Student: The target is a DUF952 domain-containing protein from Rhizorhabdus, with this sequence: MQDFIFKILRTDEWRALQSAGRFAGSADDLRDGYMHFSALPQVRETVRKYFAGEQRVVLAAVPGDALAAGLRWEASRGDQLFPHLYGRPLLLSDIAASTEADPAAVVAMTDADLAALFPRQPTGADRPL

The starting minibinder is: MEEELKKLFEKSESIDTVEELAEVVEKIFKGKGIPLSEEHLEKLRNDADFKNAVEGIKAIKNSEDPEKRKHKKENLKLALETVLILVLPIVQ

Co-folded model of the target and the binder:
């Protein structure tokens, strides 16, 4: 079973990613020099803090090992580590699942509610044929 | 595409707006014998990757930390490469 990390995208960014097959980062990502990702427990606060003004967001779930070579877990605030992607784009093929939601709805969820939107990928033995 | 990326990155320090980025892209491809229509340029100016690339360019101009600036330049090259990918359907 793979743990997901999440890229939170504006809807116009999601459309551009689908069209180009890749995404090099938001304005904030480019300003900071790496792409910001969130672990599951960090998604709600990130949406609340940085995306409250959007009508809709897309939560794109990426298996953490898909980005391993470029991914750094860095402390940016307090004692939490955040996944930051350096030196490569996010590819459409990296994304295992996505969902579109209102920021307020995301903030109102529990972590269990969020996890339920992105069921873990089962092993081959568990996967129905 | 590598030559076009190099030219675009080199000219990026003179760019402050999506209009200026579009002009540079237009000039690069015109020099290669590939004129971009106004319809194509308008589509580029409205694209999220195009707009974000302009913000990345501006962020580098305002950065004083050499290590952060290095990472910003690496990401900007990826963003400009993505911009050039938007032009590929026009070439073929």
């Amino acid at each position: 079973m793979q743990d997901f990390i999440f890229k939170i995208l504006r809807t116009d960014e999601w459309r551009a990613l689908q069209s180009a097959g890749r995404f090099a980062g938001s304005a904030d990502d480019l300003r900071d020099g790496y792409m910001h990702f969130s672990a599951l427990p960090q998604v709600r606060e990130t949406v609340r803090k940085y995306f409250a003004g959007e009508q809709r967001v897309v939560l794109a779930a990426v298996p953490g090992d898909a980005l391993a070579a470029g991914l750094r877990w860095e402390a940016s605030r307090g004692d939490q580590l955040f996944p930051h992607l350096y030196g490569r784009p996010l590819l459409l093929s990296d994304i295992a699942a996505s969902t579109e939601a209102d920021p307020a709805a995301v903030v109102a969820m529990t972590d269990a509610d969020l996890a339920a939107l992105f069921p873990r990928q089962p092993t081959g033995a568990d996967r129905p044929l | 595409m590598e030559e076009e990326l190099k030219k675009l990155f080199e000219k990026s320090e003179s760019i402050d707006t999506v209009e200026e980025l579009a002009e540079v892209v237009e000039k690069i491809f015109k020099g290669k014998g590939i004129p971009l229509s106004e319809e194509h340029l308008e589509k580029l100016r409205n694209d999220a990757d195009f707009k974000n690339a302009v913000e990345g360019i501006k962020a580098i101009k305002n950065s004083e930390d050499p290590e952060k600036r290095k990472h910003k330049k690496e990401n900007l090259k990826l963003a400009l490469e993505t911009v050039l990918i938007l032009v590929l359907p026009i070439v073929q």

All structures and binding effects discussed here are inferred by computation, not observed in experiments.

The first trial makes Ala79Ser, Glu81Asp and Ile85Pro in the binder's fifth helix. What do the original residues touch, and what happens?

Tutor: Ala79 rests against the target's Leu30, while Glu81 and Ile85 lie against its Arg22, Glu81 forming a salt bridge. The combination is predicted to be severely damaging, and no reliable complex emerges. Proline could disrupt the helix and aspartate could shorten the bridge's reach, but their effects cannot be separated. The starting design remains the template, the best design so far, on which each trial builds.

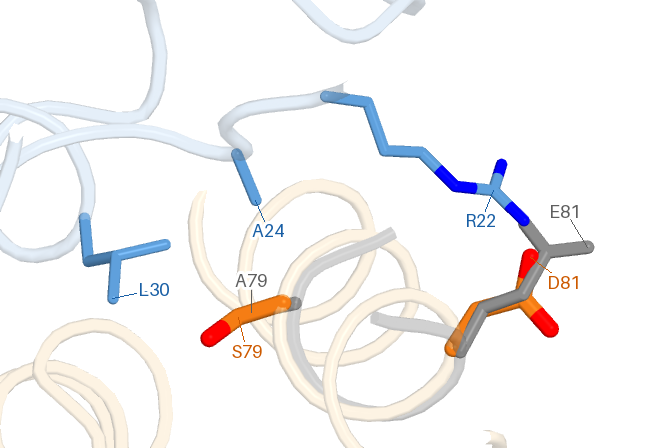
Ala79Ser and Glu81Asp near the target's Arg22, Ala24 and Leu30, with old side chains gray, new ones orange and target residues blue. Only one of the repeated predictions is pictured each time, with dashes for its possible hydrogen bonds; the text counts only contacts that most of the models share.

Student: What about Asp49Arg, in the fourth helix?

Tutor: Asp49 only grazes the target's Ala16, Ala20, Arg22 and Phe23. Predicted affinity falls sharply. The arginine settles against Ala16, but the binder's Ala48 loses the target's Asp12 and Glu13, and its Asn52 loses a hydrogen bond to Glu13 while gaining contact with Ala27. The longer side chain probably nudges the helix out of place.

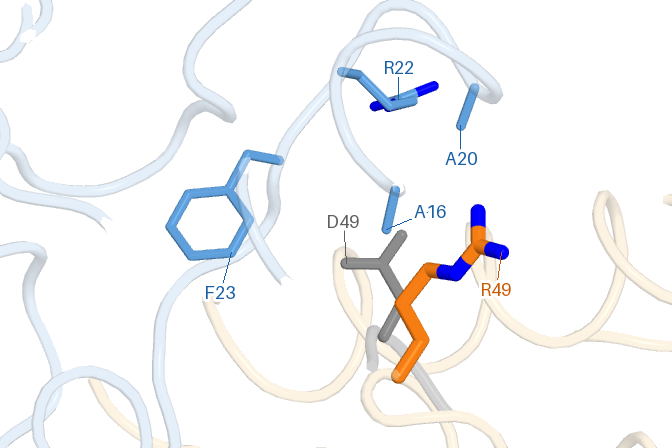
Asp49Arg beside the target's Ala16, Ala20, Arg22 and Phe23.

Student: And Ala53Val, one turn along?

Tutor: Ala53 just brushes the target's Leu30. The substitution is predicted to be tolerated, with essentially no change. Valine makes the same faint contact, so its extra bulk seems to add nothing, and the template keeps alanine.

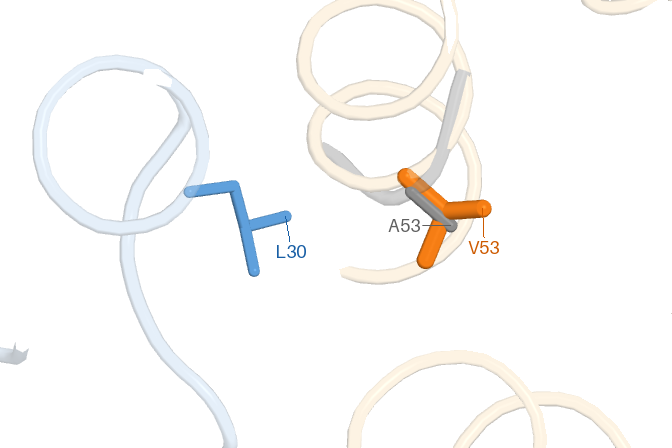
Ala53Val near the target's Leu30.

Student: How do Ala48Pro, Asp49Tyr and Glu55Tyr fare together?

Tutor: Ala48 sits against the target's Asp12 and Glu13, Asp49 skims the surface nearby, and Glu55 lies on the target's Ala27. The predicted effect is strongly negative, with no dependable binding arrangement. A helical proline and two bulky rings are all plausible causes.

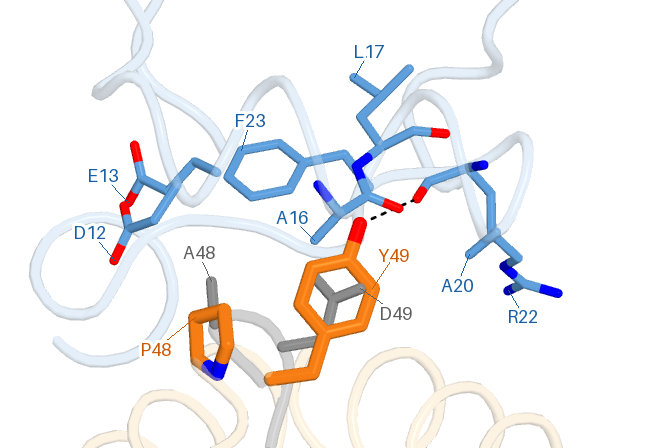
Asp49Tyr and Ala48Pro with target residues including Asp12, Glu13, Ala16 and Phe23.

Student: What does Val87Ala do in the fifth helix?

Tutor: The binder's Val87 has no consistent contact with the target. The substitution is predicted to be advantageous and enters the template. Alanine makes no steady contact either, but the binder's Thr82 now leans on the target's Arg22, and its Leu86 on Ser19 and Ala20. The effect looks indirect: a smaller, helix-friendly residue may let this helix seat more closely.

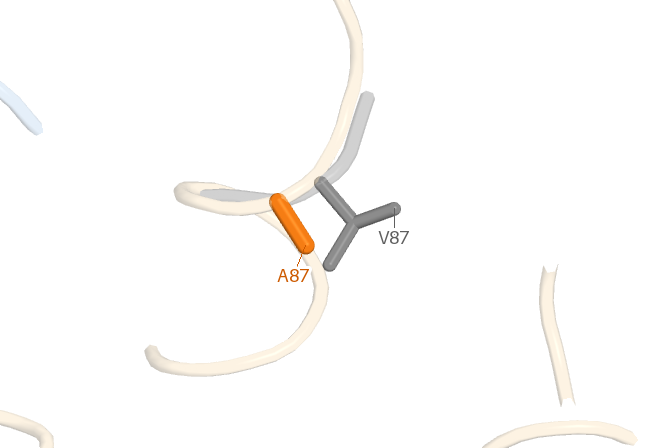
Val87Ala, with no target residue close enough to be drawn.

Student: Suppose Glu55Phe is made alone?

Tutor: Glu55 touches the target's Ala27, and with phenylalanine there, predicted affinity falls. The ring reaches only that same alanine. Glutamate may suit this spot because it is well solvated and complements the target's nearby Arg31, though no salt bridge is modelled.

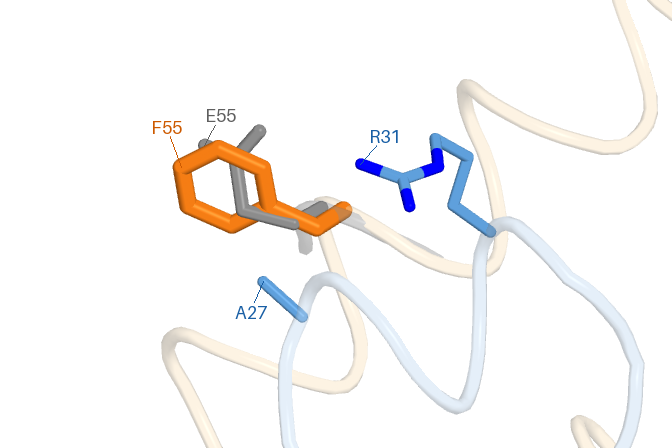
Glu55Phe beside the target's Ala27 and Arg31.

Student: What happens with Glu74Tyr?

Tutor: Glu74, in the fifth helix, makes no lasting target contact. Tyrosine is predicted to be damaging. It lies against the target's Gly87 and hydrogen-bonds to its backbone, but the binder's Leu78 loses its own contact with that glycine. The new interaction seems to displace an existing one.

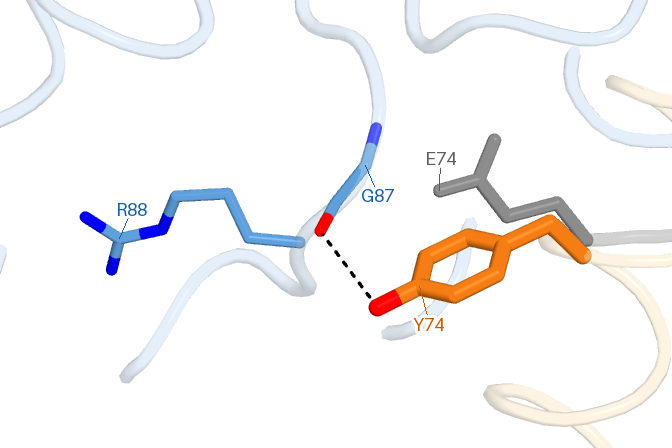
Glu74Tyr near the target's Gly87 and Arg88.

Student: And Asn75Gln, next door?

Tutor: In the template, Asn75 nestles against the target's Leu30 and Gly33. The predicted effect is positive, so glutamine is carried forward. It keeps both contacts, adds the target's Tyr34 and hydrogen-bonds to the backbone of its Ala24, although the binder's Leu78 lets go of the target's Pro89. One more methylene probably gives the amide the reach it needs.

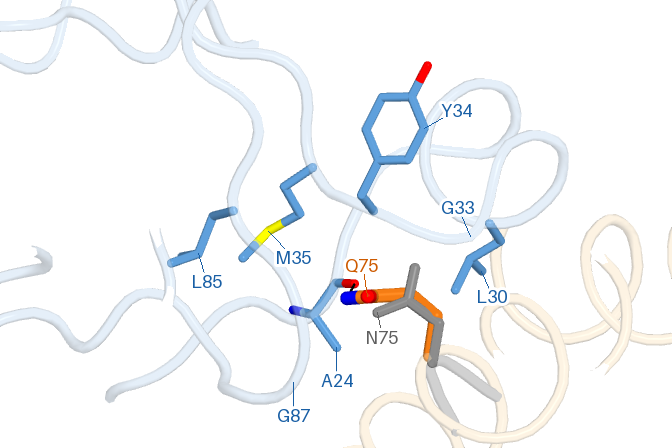
Asn75Gln among target residues including Ala24, Leu30, Gly33 and Tyr34.

Student: What about Val18Pro, in the second helix?

Tutor: Val18 has no regular contact with the target. Predicted affinity is about unchanged, and proline stays clear of the interface too, which probably explains the indifference. The template retains valine.

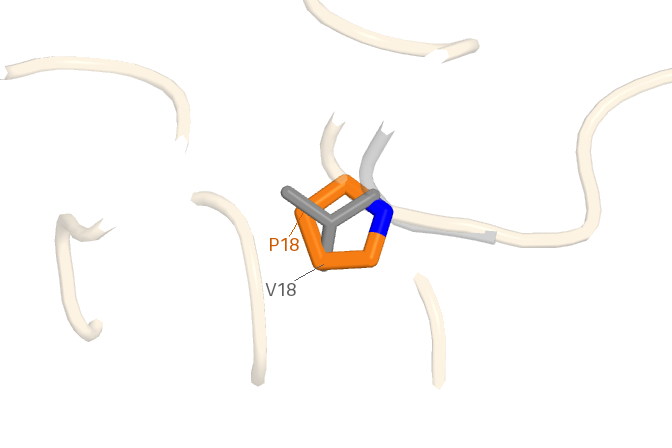
Val18Pro, with no target residue near enough to be shown.

Student: The next trial combines Asp49Glu, Gln75His and Leu78Val. How does it go?

Tutor: Asp49 is a marginal contact, and Gln75 holds the target's Ala24, Leu30, Gly33 and Tyr34. Leu78 lies on the target's Gly87 and Arg88, and its backbone hydrogen-bonds to Arg22. Together, the substitutions are predicted to be damaging.

Histidine preserves glutamine's contacts, and Glu49 gains the target's Phe23 and a bond to the Ala24 backbone. Val78 touches the target's Ala24, Arg88 and Pro89 but loses Gly87 and the Arg22 bond, while the binder's His71 leaves Gly33. Those losses may outweigh the gains, though no single substitution can be blamed.

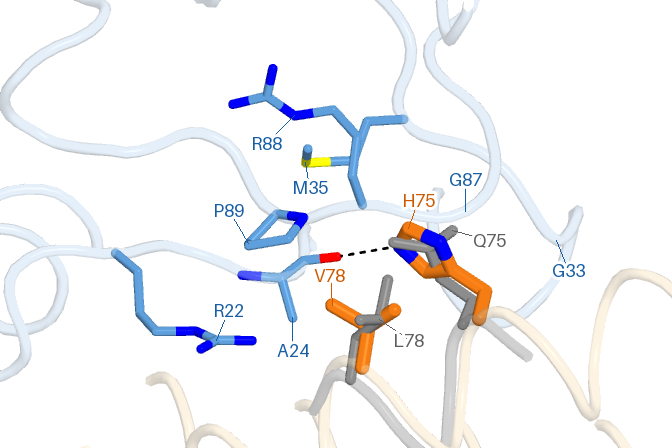
Gln75His and Leu78Val with target residues including Arg22, Ala24, Gly33 and Arg88.

Student: And Glu55Ile with Gly56Ala and Leu76Met?

Tutor: Glu55 rests on the target's Ala27, while Gly56 and Leu76 hardly reach its Leu30. Predicted affinity falls. Ile55 adds the target's Arg31 and Ala56 meets Leu30, whereas Met76 has no steady partner. Other contacts form too, but the binder's Ala48 and Asn52 both lose the target's Glu13, and Asn52 loses Ser26. Extra bulk midway along the fourth helix may loosen its beginning.

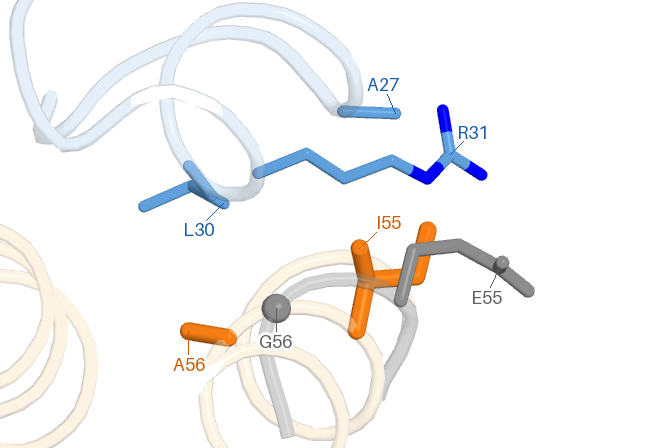
Glu55Ile and Gly56Ala near the target's Ala27, Leu30 and Arg31.

Student: What does Asp49Trp do?

Tutor: Asp49 lightly touches the target's Ala16, Ala20 and Phe23. Tryptophan is predicted to be highly damaging, leaving no trustworthy model of the complex. There is probably too little room for its double ring.

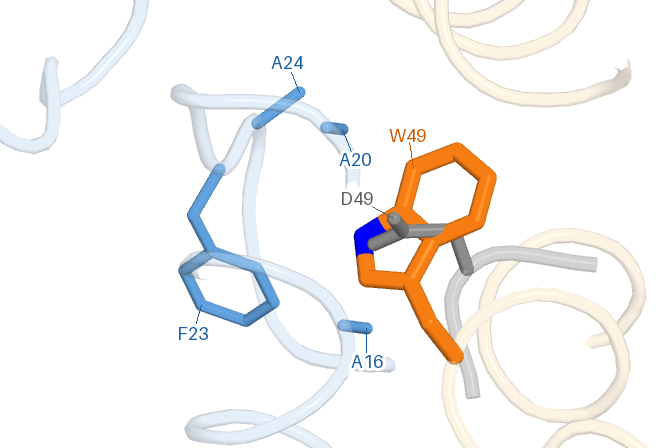
Asp49Trp laid onto the earlier design's pose, beside the target's Ala16, Ala20, Phe23 and Ala24.

Student: And Asp49Tyr by itself?

Tutor: It replaces the same glancing contacts. The predicted effect is negative, though less so than with tryptophan. Tyrosine rests on the target's Ala16 and Phe23, and the binder's Ile85 gains Ala20, but the backbone of the binder's Leu78 loses its bond to Arg22. As with arginine, fitting a large residue here seems to cost interactions elsewhere.

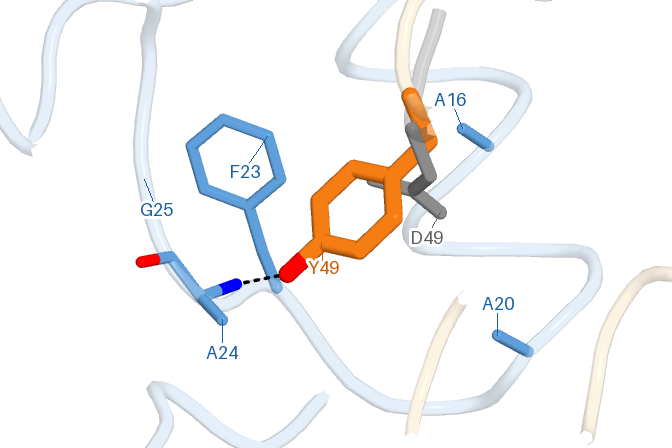
Asp49Tyr with the target's Ala16, Ala20, Phe23, Ala24 and Gly25.

Student: How does Leu78Gln fare?

Tutor: Leu78 covers the target's Gly87 and Arg88 and bonds through its backbone to Arg22. Glutamine lowers predicted affinity. It keeps the backbone bond and Arg88, and adds a side-chain bond to Arg22 and contact with the target's Pro89, but gives up Gly87. Leucine's nonpolar shape may fit this loop better, since the trials with Val78 and Tyr74 also lose that glycine contact.

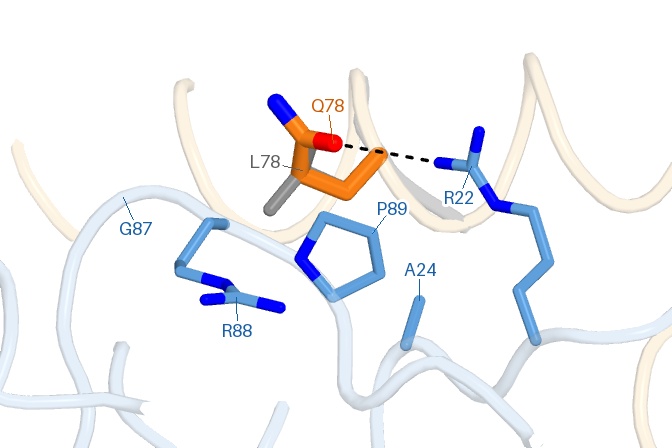
Leu78Gln among the target's Arg22, Ala24, Gly87, Arg88 and Pro89.

Student: What about Gln75Tyr?

Tutor: Gln75 bonds to the target's Ala24 backbone and fits against Leu30, Gly33 and Tyr34. Predicted affinity drops steeply, and no convincing complex forms in the model. A site that accommodates glutamine, and histidine with the same contacts, is probably too tight for tyrosine.

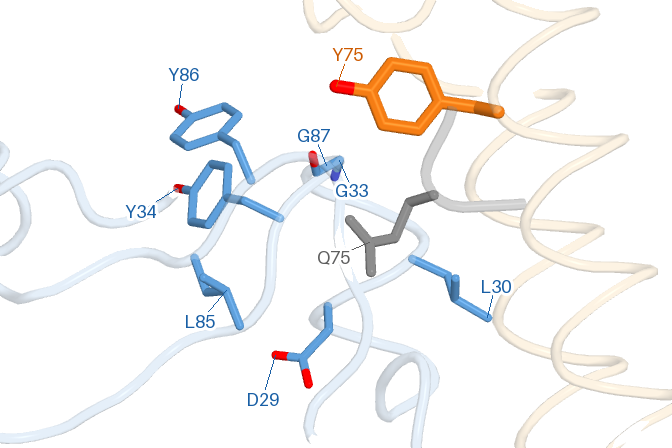
Gln75Tyr laid onto the earlier design's pose, with target residues including Leu30, Gly33 and Tyr34.

Student: What happens with Val18Pro, His71Arg and Pro89Val together?

Tutor: His71, in the fifth helix, lies against the target's Gly33 and Tyr86, while the binder's Val18 and Pro89 have no steady partners. The set is predicted to be advantageous, and all three join the template.

Arg71 keeps histidine's contacts and adds a hydrogen bond to the backbone of the target's Asp32. Val89 skims the target's Ser19, Pro18 stays away, and the binder's Leu86 loses Ala20. Val18Pro alone is neutral, so the gain may come from the arginine, from removing a proline from the fifth helix, or both.

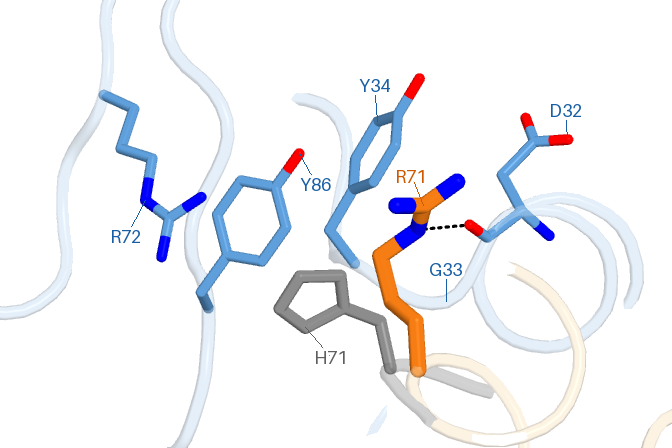
His71Arg with the target's Asp32, Gly33, Tyr34, Arg72 and Tyr86.

Student: And if Arg71Tyr follows?

Tutor: Arg71 has that bond to the target's Asp32 and its contacts with Gly33 and Tyr86. Tyrosine is predicted to be tolerated, with no real change. It keeps both contacts but not the bond, suggesting that covering this patch matters more than the bond or the positive charge. Arginine stays in the template.

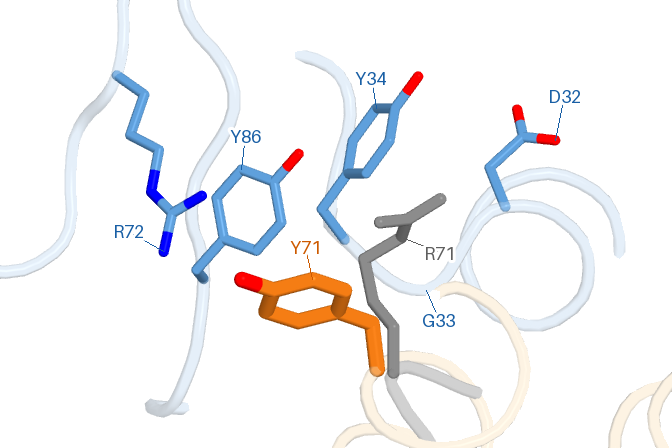
Arg71Tyr beside the target's Asp32, Gly33, Tyr34, Arg72 and Tyr86.

Student: What about Asp47Leu, Gly56Phe and Arg71Leu?

Tutor: Asp47, in the loop before the fourth helix, grazes the target's Ala16, Gly56 grazes its Leu30, and Arg71 holds its Asp32, Gly33 and Tyr86. The predicted effect is heavily negative.

Neither new leucine keeps a steady contact. Phe56 presses on the target's Leu30 and Arg31, and the binder's Leu86 regains Ala20, but its Asn52, Glu55 and Ala59 lose their links to Glu13, Ala27 and Arg31, respectively. The ring may prop the fourth helix away, though the leucines could share the blame.

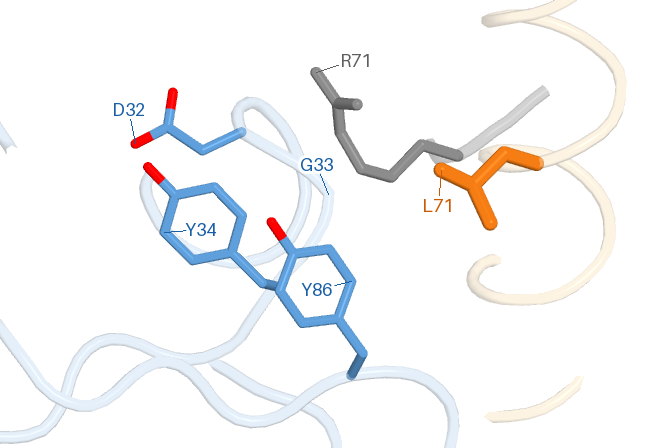
Arg71Leu near the target's Asp32, Gly33, Tyr34 and Tyr86.

Student: Which design is best overall?

Tutor: The one carrying Val18Pro, His71Arg, Asn75Gln, Val87Ala and Pro89Val. Its interface is confidently modelled, and its predicted binding is far better than the starting design's. Its sequence is: MEEELKKLFEKSESIDTPEELAEVVEKIFKGKGIPLSEEHLEKLRNDADFKNAVEGIKAIKNSEDPEKRKRKKEQLKLALETVLILALVIVQ

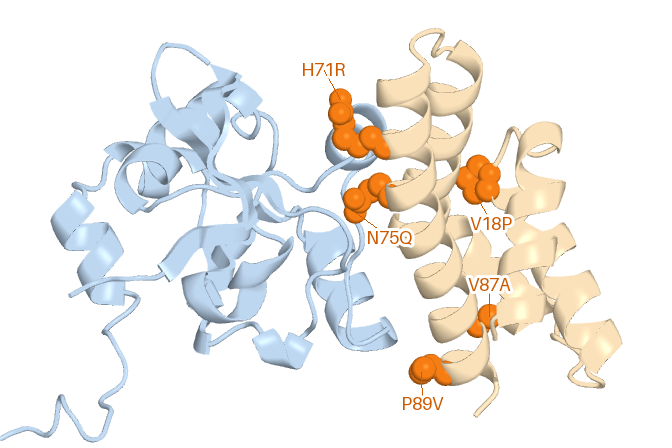
The final complex, with the target pale blue, the binder pale orange and side chains that differ from the start as orange spheres.

Student: So what does this target want from a binder?

Tutor: The predictions favor two closely seated helices. On the binder's fifth, they favor glutamine at 75, reaching the target's Ala24 backbone, and leucine at 78, against its Gly87 and Arg88. Position 71 takes arginine or tyrosine over the target's Gly33 and Tyr86, and the binder's Lys72 bonds to the Arg31 backbone. The binder's Glu81, Thr82 and Ile85 surround the target's Arg22, and its Ala79 meets Leu30, though none of these is tested alone. Alanine at binder position 87 appears to help indirectly.

On the fourth helix, the favored design keeps Ala48 and Asn52 against the target's Glu13, Glu55 on its Ala27 and Ala59 on its Arg31, with a short aspartate at 49.

The predictions disfavor large side chains at binder position 49, phenylalanine at 55, tyrosine at 74 or 75 and glutamine at 78. Bulk at 56 and new prolines in the contacting helices are suspect too, but appear only in combinations. Above all, the predictions favor new contacts that leave the existing ones largely in place.